# Nanobody design against a bacterial DUF2442 protein

The target was a bacterial DUF2442 domain-containing protein.

Target sequence: MKIIEKYQEEIQDLAIKSAHYIGDFAIRISFSDGAEKLVDFKPFLNANNHPEIKKYEKEENFKQFKIMNGNLDWNDFELCFPFEDLYHNTILHEESSAIS

Starting nanobody, numbered sequentially rather than by an antibody scheme: QVQLQESGGGLVQPGGSLRLSCAASGRIFSSDFMSWFRQAPGKEREFVATAAWSGGRTFYADSVQGRFTVSRDNAKNTVYLQMNSLKPEDTAVYYCAINRYGRFSSFVAYWGQGTQVTVSS

Here is the predicted structure of the unmutated complex.
Amino acid sequence: MKIIEKYQEEIQDLAIKSAHYIGDFAIRISFSDGAEKLVDFKPFLNANNHPEIKKYEKEENFKQFKIMNGNLDWNDFELCFPFEDLYHNTILHEESSAIS
Amino acid sequence: QVQLQESGGGLVQPGGSLRLSCAASGRIFSSDFMSWFRQAPGKEREFVATAAWSGGRTFYADSVQGRFTVSRDNAKNTVYLQMNSLKPEDTAVYYCAINRYGRFSSFVAYWGQGTQVTVSS
Repeated sequence: MKIIEKYQEEIQDLAIKSAHYIGDFAIRISFSDGAEKLVDFKPFLNANNHPEIKKYEKEENFKQFKIMNGNLDWNDFELCFPFEDLYHNTILHEESSAIS
Repeated sequence: QVQLQESGGGLVQPGGSLRLSCAASGRIFSSDFMSWFRQAPGKEREFVATAAWSGGRTFYADSVQGRFTVSRDNAKNTVYLQMNSLKPEDTAVYYCAINRYGRFSSFVAYWGQGTQVTVSS
């Protein structure tokens, strides 16, 4: 109970304000608390051989992200990363041992 | 480790309504999306609806848009699927899921056991 409420409150208080593509599948993300993170998506794209996301290995498709409701979104929930992974810059670390 | 338990399935006449519930238990490091999928006999499991954890965003398959509503009760760690105007083609086993990277079933980290919904006169 407490752990779930704590996570939800942190998530509700934070949002992505802006996101700028830097090149080579990296995005600079500015958060509502003033934090900035340079997030490198290339390792995720290289490590995940899902046929549903292969088109995002083309830079022209990867650049078409949008900020929707305070998070990044590609093509109406086709690809979307957990907010916590973007904020903590951990998109490869969480769940890897549980899934692999 | 997360465990998902669906409930609320059953037999209903065309035009009727059902409300499904899914309770999540265990430690959730990221409650990214709580989603509903369904699988009819002889068909692939398909996306139905999801509630994204941030900002209250919801997404629906075209086939259920306007008839189904997904919602969450964060205090109970529970997601709901309100199904209205049910049709025989909605007959399926409905699965609760936690998925991370979008709407495809290959992104599901945890599956529930499923609950049967049967729409028949």

All structures and binding effects here were predicted by evaluating computer-modelled interfaces; none was measured.

## CDR2 and CDR3

Round 1 made T50->Y and R57->L in the binder's CDR2. The starting design had no reliable docking position, so neither old residue had known partners. Predicted binding was essentially unchanged, and the placement stayed uncertain.

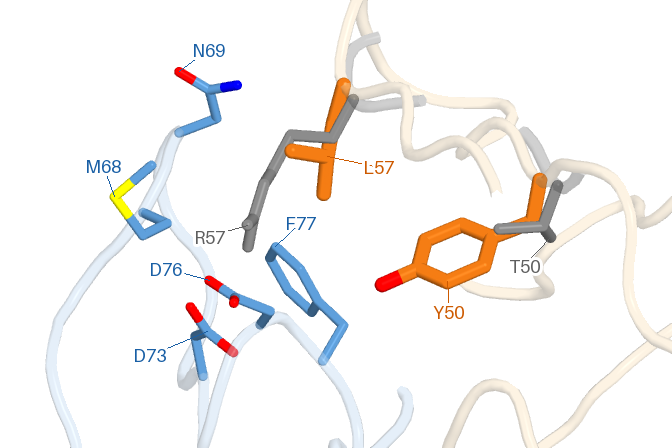
T50->Y and R57->L near target N69, D73 and F77, with old side chains gray, new ones orange and target residues blue. These views use one predicted model apiece and draw its polar contacts as dashes; the description keeps to bonds found in a majority of the models.

Round 2 tried G55->P in CDR2 and Y101->D in CDR3, again without known contacts. Predicted affinity fell. With neither version docked convincingly, there was no structural explanation.

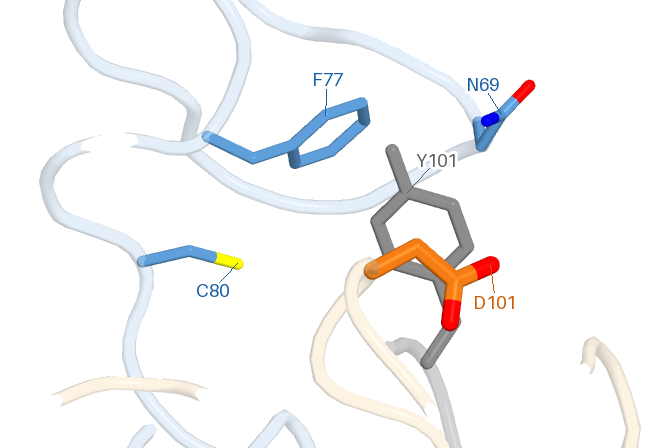
Y101->D near target N69, F77 and C80, with the old binder superposed on the new pose.

Round 3 combined F59->W, G102->P and R103->K on the same starting design. This variant was predicted to bind worse, and it too lacked a dependable placement.

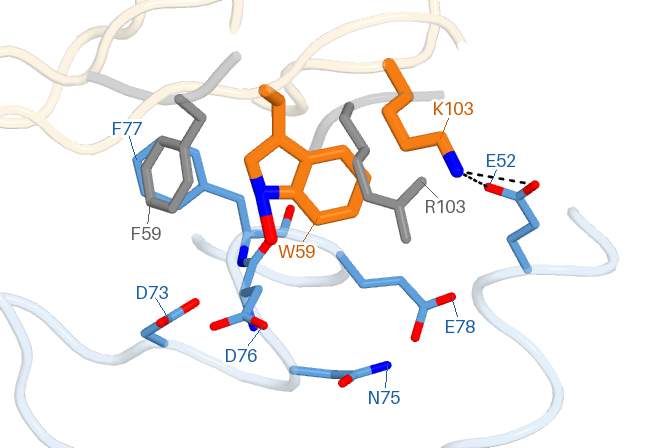
F59->W and R103->K near target E52, D76, F77 and E78.

Round 4 made F59->L, F104->Y and S106->F, at positions with no established partners. Predicted binding improved greatly, making this the current lead. A defined interface appeared: binder L59 rested on target F77, and binder F106 lay against target H50, E52 and I53. Binder Y104 met target E52 and I53 and hydrogen-bonded to E78. The two CDR3 rings plausibly anchored the loop, though the three swaps could not be credited separately.

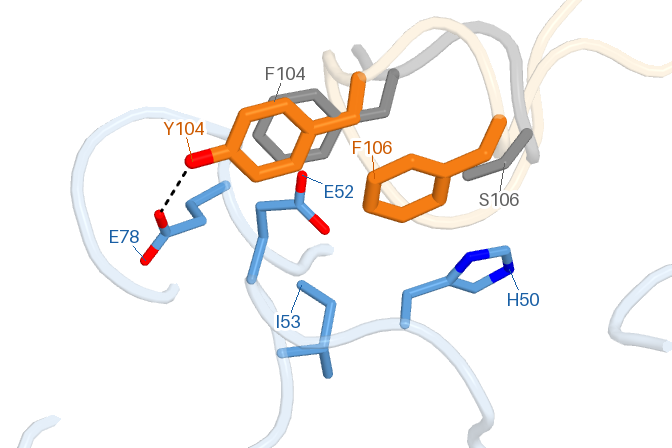
F104->Y and S106->F with target H50, E52, I53 and E78.

## Around the target's C80 and E52

Round 5 paired F33->G in CDR1 with F106->M. The old rings had touched target C80 and the H50–I53 stretch, respectively. Predicted affinity dropped sharply, and the model could no longer place the binder. Glycine offers no side chain and methionine no flat face, so both patches probably lost support.

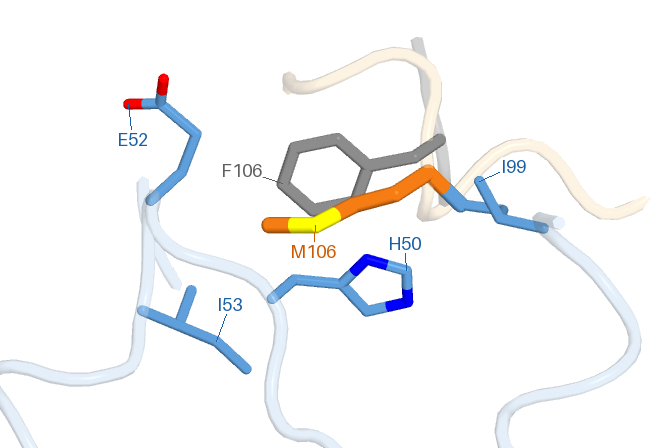
F106->M with target H50, E52, I53 and I99.

Round 6 introduced T50->Q, S54->N and Y101->R. Binder T50 had contacted target F77, and S54 had grazed target Q12. Binder Y101 had nestled among target F44, F81, P82, A98 and I99, with a main-chain hydrogen bond to C80. Predicted binding was greatly reduced, and docking became unreliable. A charge in that nonpolar cluster was the likeliest, though unproven, cause.

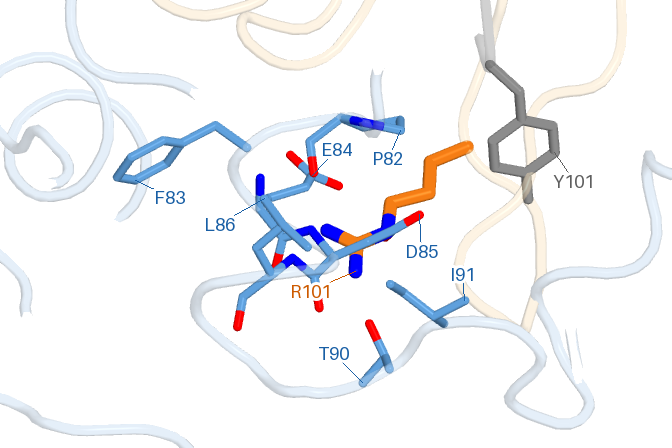
Y101->R near target P82, F83, E84 and D85, with the variant superposed on the earlier pose.

Round 7 made G102->K and Y104->N. The glycine had brushed target F77, E78 and C80, while the tyrosine had covered target E52 and I53 and bonded to E78. The variant was predicted to bind far worse and had no settled position. Lysine may have crowded the loop, and asparagine lacks tyrosine's reach and surface.

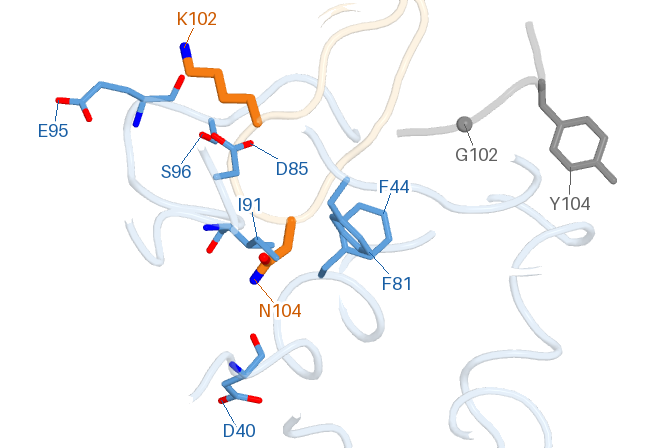
G102->K and Y104->N near target F44, F81 and D85, with the variant superposed on the earlier pose.

Round 8 tested F33->Y and F106->S, replacing the rings against target C80 and against H50, E52 and I53. Predicted affinity decreased. The binder stayed docked but shifted, with Y33 reaching target F77 as well as C80, and S31 gaining target P82 and F83. Binder S106 kept only a hydrogen bond to target H50, which probably could not replace a ring's broad contact.

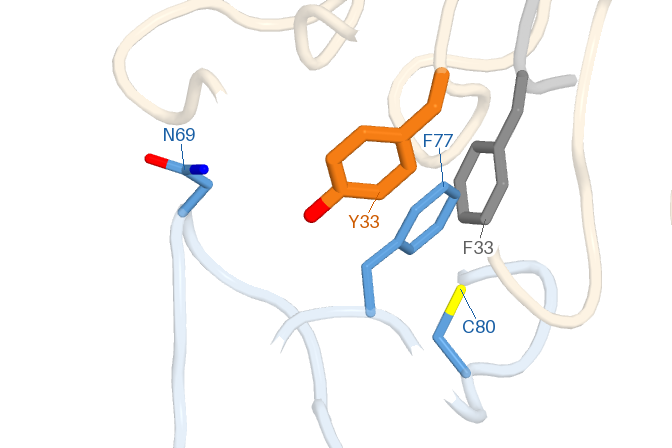
F33->Y with target N69, F77 and C80.

Round 9 made Y104->F and F106->E, at the binder residues sharing target E52 and I53; the tyrosine also bonded to target E78 and the phenylalanine touched H50. Predicted affinity fell steeply, leaving no trustworthy arrangement. Losing the hydroxyl and bringing a negative charge near the target's glutamates could both have contributed.

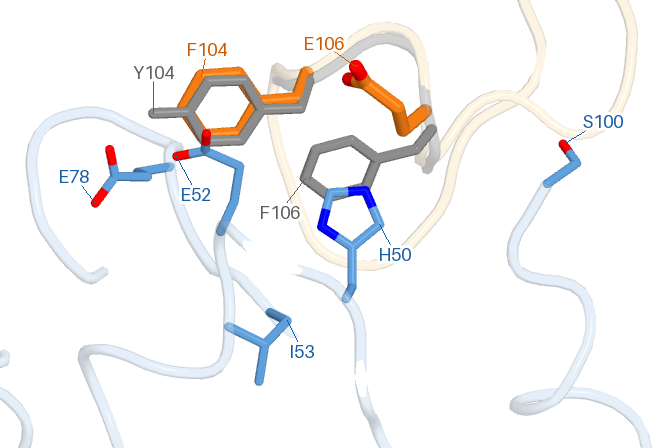
Y104->F and F106->E with target H50, E52, I53 and E78.

## The target's F77 and its surroundings

Round 10 combined F33->L with L59->F, the latter restoring the starting residue. The old side chains had touched target C80 and F77, respectively. Predicted binding improved, and this became the current lead. In a shifted pose, binder L33 contacted target F77 and C80, and F59 covered target D76 and F77. Binder S31 gained target P82 and a hydrogen bond to the F83 backbone, and Y110 reached target I99. Meanwhile binder R100 lost target P82 and its salt bridge to D85, and Y101 lost target I99. A snugger nonpolar fit around target F77 may have outweighed those losses.

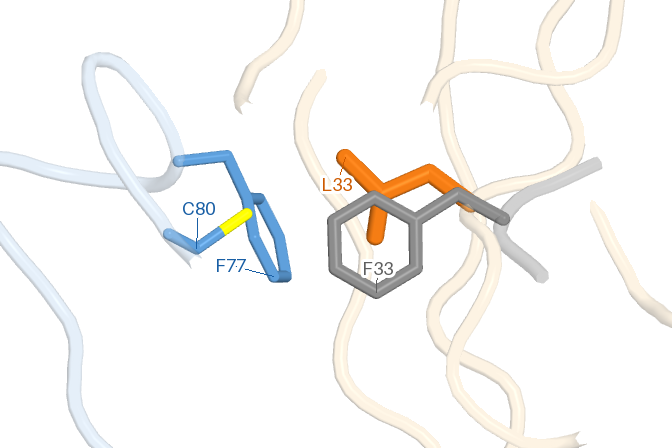
F33->L with target F77 and C80.

Round 11 tried Y101->W and G102->K. The tyrosine had sat against target F44, F81 and P82, its backbone bonded to C80, and the glycine had skimmed target F77 through C80. Predicted binding was severely reduced, and the binder could not be placed reliably. Both swaps added bulk where the loop ran close to the target, suggesting too little room.

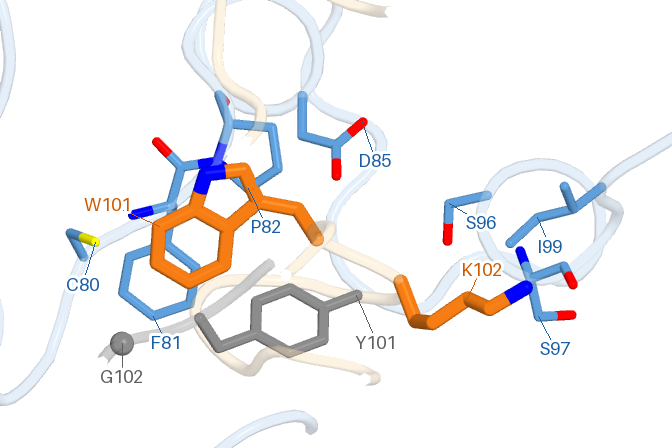
Y101->W and G102->K near target C80, F81 and P82, with the variant superposed on the earlier pose.

Round 12 made D32->N and R57->G. Binder D32 had only grazed target P82, whereas R57 had lain along target M68, N69 and F77 and formed a salt bridge with D73. Predicted affinity rose, and the variant became the current lead. Binder N32 still grazed target P82, and G57 merely brushed target N69 and F77. Binder F29 gained target Q8, while T50 lost target F77. These contacts did not readily explain the gain, although removing an aspartate might suit this acidic target.

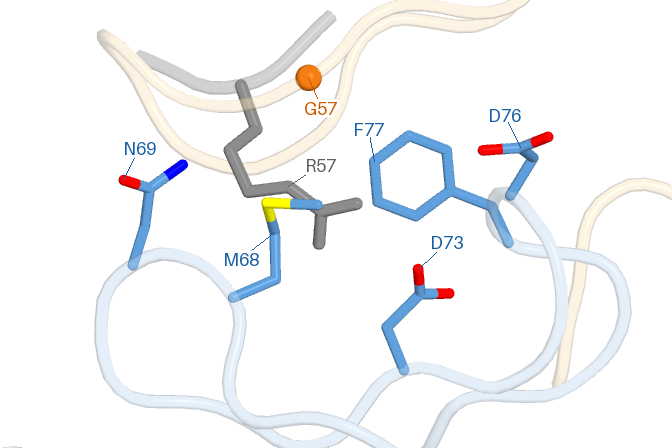
R57->G with target M68, N69, D73, D76 and F77.

Round 13 brought G57->R, R103->N and Y104->L. The glycine had been in light contact with target N69 and F77. Binder R103 had lain on target F77 and E78, hydrogen-bonding to the D76 and F77 backbone, and Y104 had held target E52, I53 and E78. Predicted affinity decreased sharply. The pose moved, and binder R57 only skimmed target M68 and N69, without its former salt bridge. Binder N103 kept the backbone bonds but lost target E78, and L104 lost target I53 and the E78 hydrogen bond. Binder F29 also left target Q8, and F106 left E52. A looser hold around target E78 seemed a likely contributor.

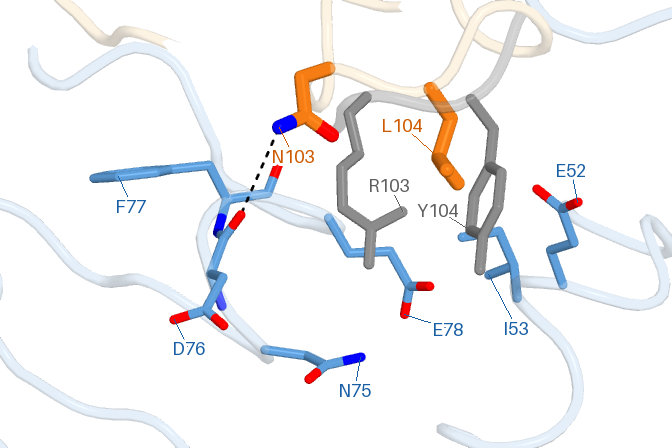
R103->N and Y104->L with target E52, I53, D76, F77 and E78.

Round 14 made Y101->E, G102->D and R103->F. These binder residues had run along target D76 through P82, with backbone hydrogen bonds from Y101 and R103. The design was predicted to bind much worse, and no dependable complex emerged. Adding two acids and removing an arginine probably suited this acidic surface poorly.

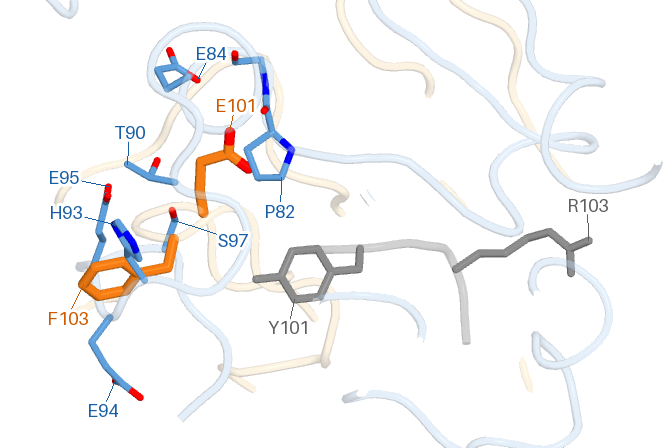
Y101->E and R103->F near target P82, F83 and E84, with the variant superposed on the earlier pose.

## CDR1 and the neighbouring loops

Round 15 tested R27->T and F29->R in CDR1. Both old residues had touched target Q8, and F29 also met target E84 and S97. Predicted binding was about unchanged, so the current lead stayed. Binder T27 had no steady partner, R29 only grazed target Q8 and E84, and S31 lost target P82 and F83. Closer contact of binder N32 with target P82, and of T50 with F77, may have compensated.

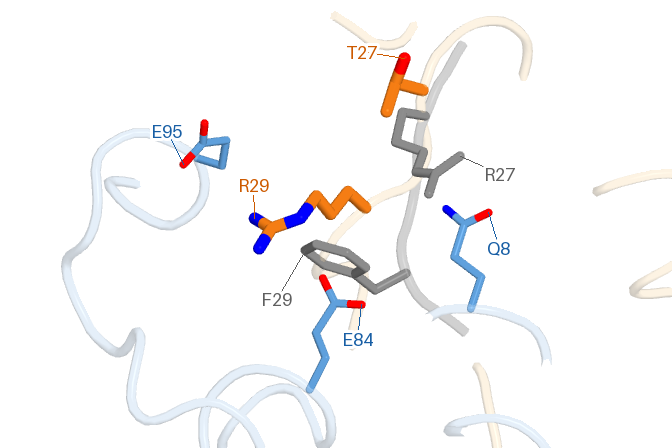
R27->T and F29->R near target Q8, E84 and E95, with the old binder superposed on the new pose.

Round 16 combined L33->G, G56->A and F107->L. Binder L33 had rested on target F77 and C80, G56 had brushed target N69, and F107 had sat against target F44, I53 and L79. Predicted affinity fell a long way, and the placement became uncertain. Trimming two hydrophobic side chains probably left gaps.

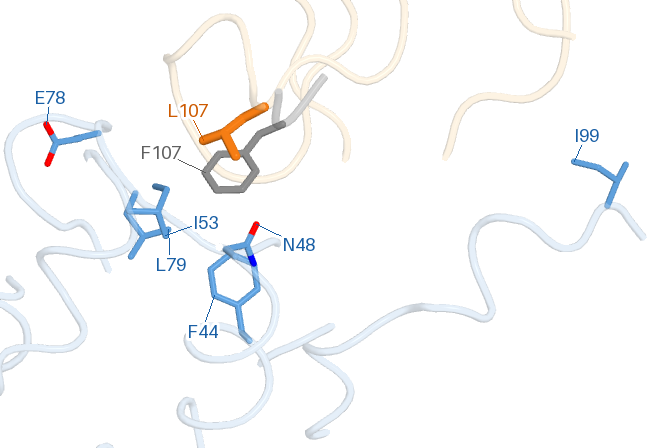
F107->L with target F44, I53, E78 and L79.

Round 17 made F29->L and G55->Y, replacing a ring against target Q8, E84 and S97 and a glycine that grazed target N69. Predicted binding was effectively unchanged, and the swaps were not kept. Binder L29 only lightly touched target Q8 and E84, while Y55 settled against target N69, N71 and F77, and T50 regained F77. Gains and losses may have cancelled.

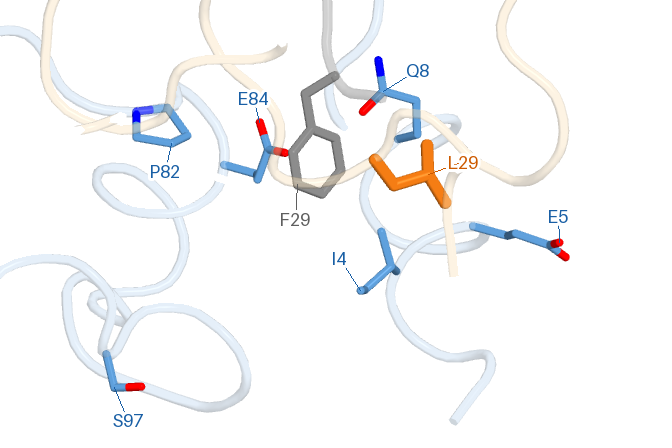
F29->L with target Q8, P82, E84 and S97.

## What this target wants from a binder

The best design came from round 12 and carried D32->N, F33->L, R57->G, F104->Y and S106->F. It had a confidently modelled interface and was predicted to bind far better than the start.

Final sequence: QVQLQESGGGLVQPGGSLRLSCAASGRIFSSNLMSWFRQAPGKEREFVATAAWSGGGTFYADSVQGRFTVSRDNAKNTVYLQMNSLKPEDTAVYYCAINRYGRYSFFVAYWGQGTQVTVSS

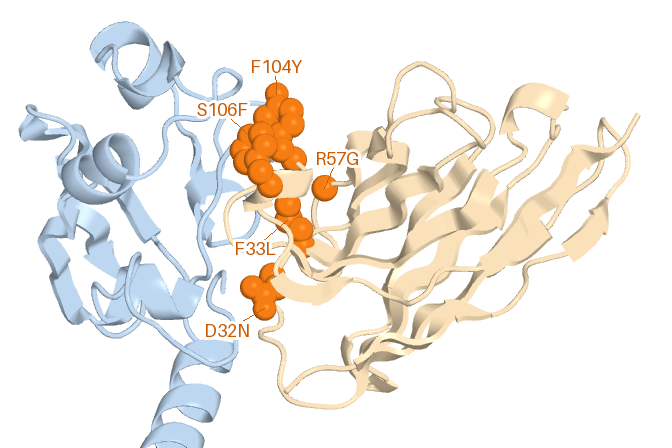
The final complex, with the target pale blue, the binder pale orange and side chains that differ from the start as orange spheres.

The predictions favored an aromatic CDR3 laid along the target's D76–P82 loop, though every round changed several residues, so individual preferences remain inferences. Binder Y101 and F107 covered the hydrophobic surface around target F44, and binder Y104 and F106 covered target E52 and I53, with tyrosine supplying a hydrogen bond to E78. Binder Y101 and R103 bonded to the target's backbone, with a small G102 between them. Binder R100 again formed a salt bridge with target D85 in the final model.

Outside CDR3, the predictions favored nonpolar L33 and F59 on the binder against target F77, with binder S31 hydrogen-bonding to target F83 and E84. Binder positions 27, 29 and 55 looked more tolerant, and the salt bridge from position 57 appeared dispensable. The predictions argued against acidic residues in CDR3, lysine at 102, glycine at 33, and replacing the aromatic residues at 101, 104, 106 and 107.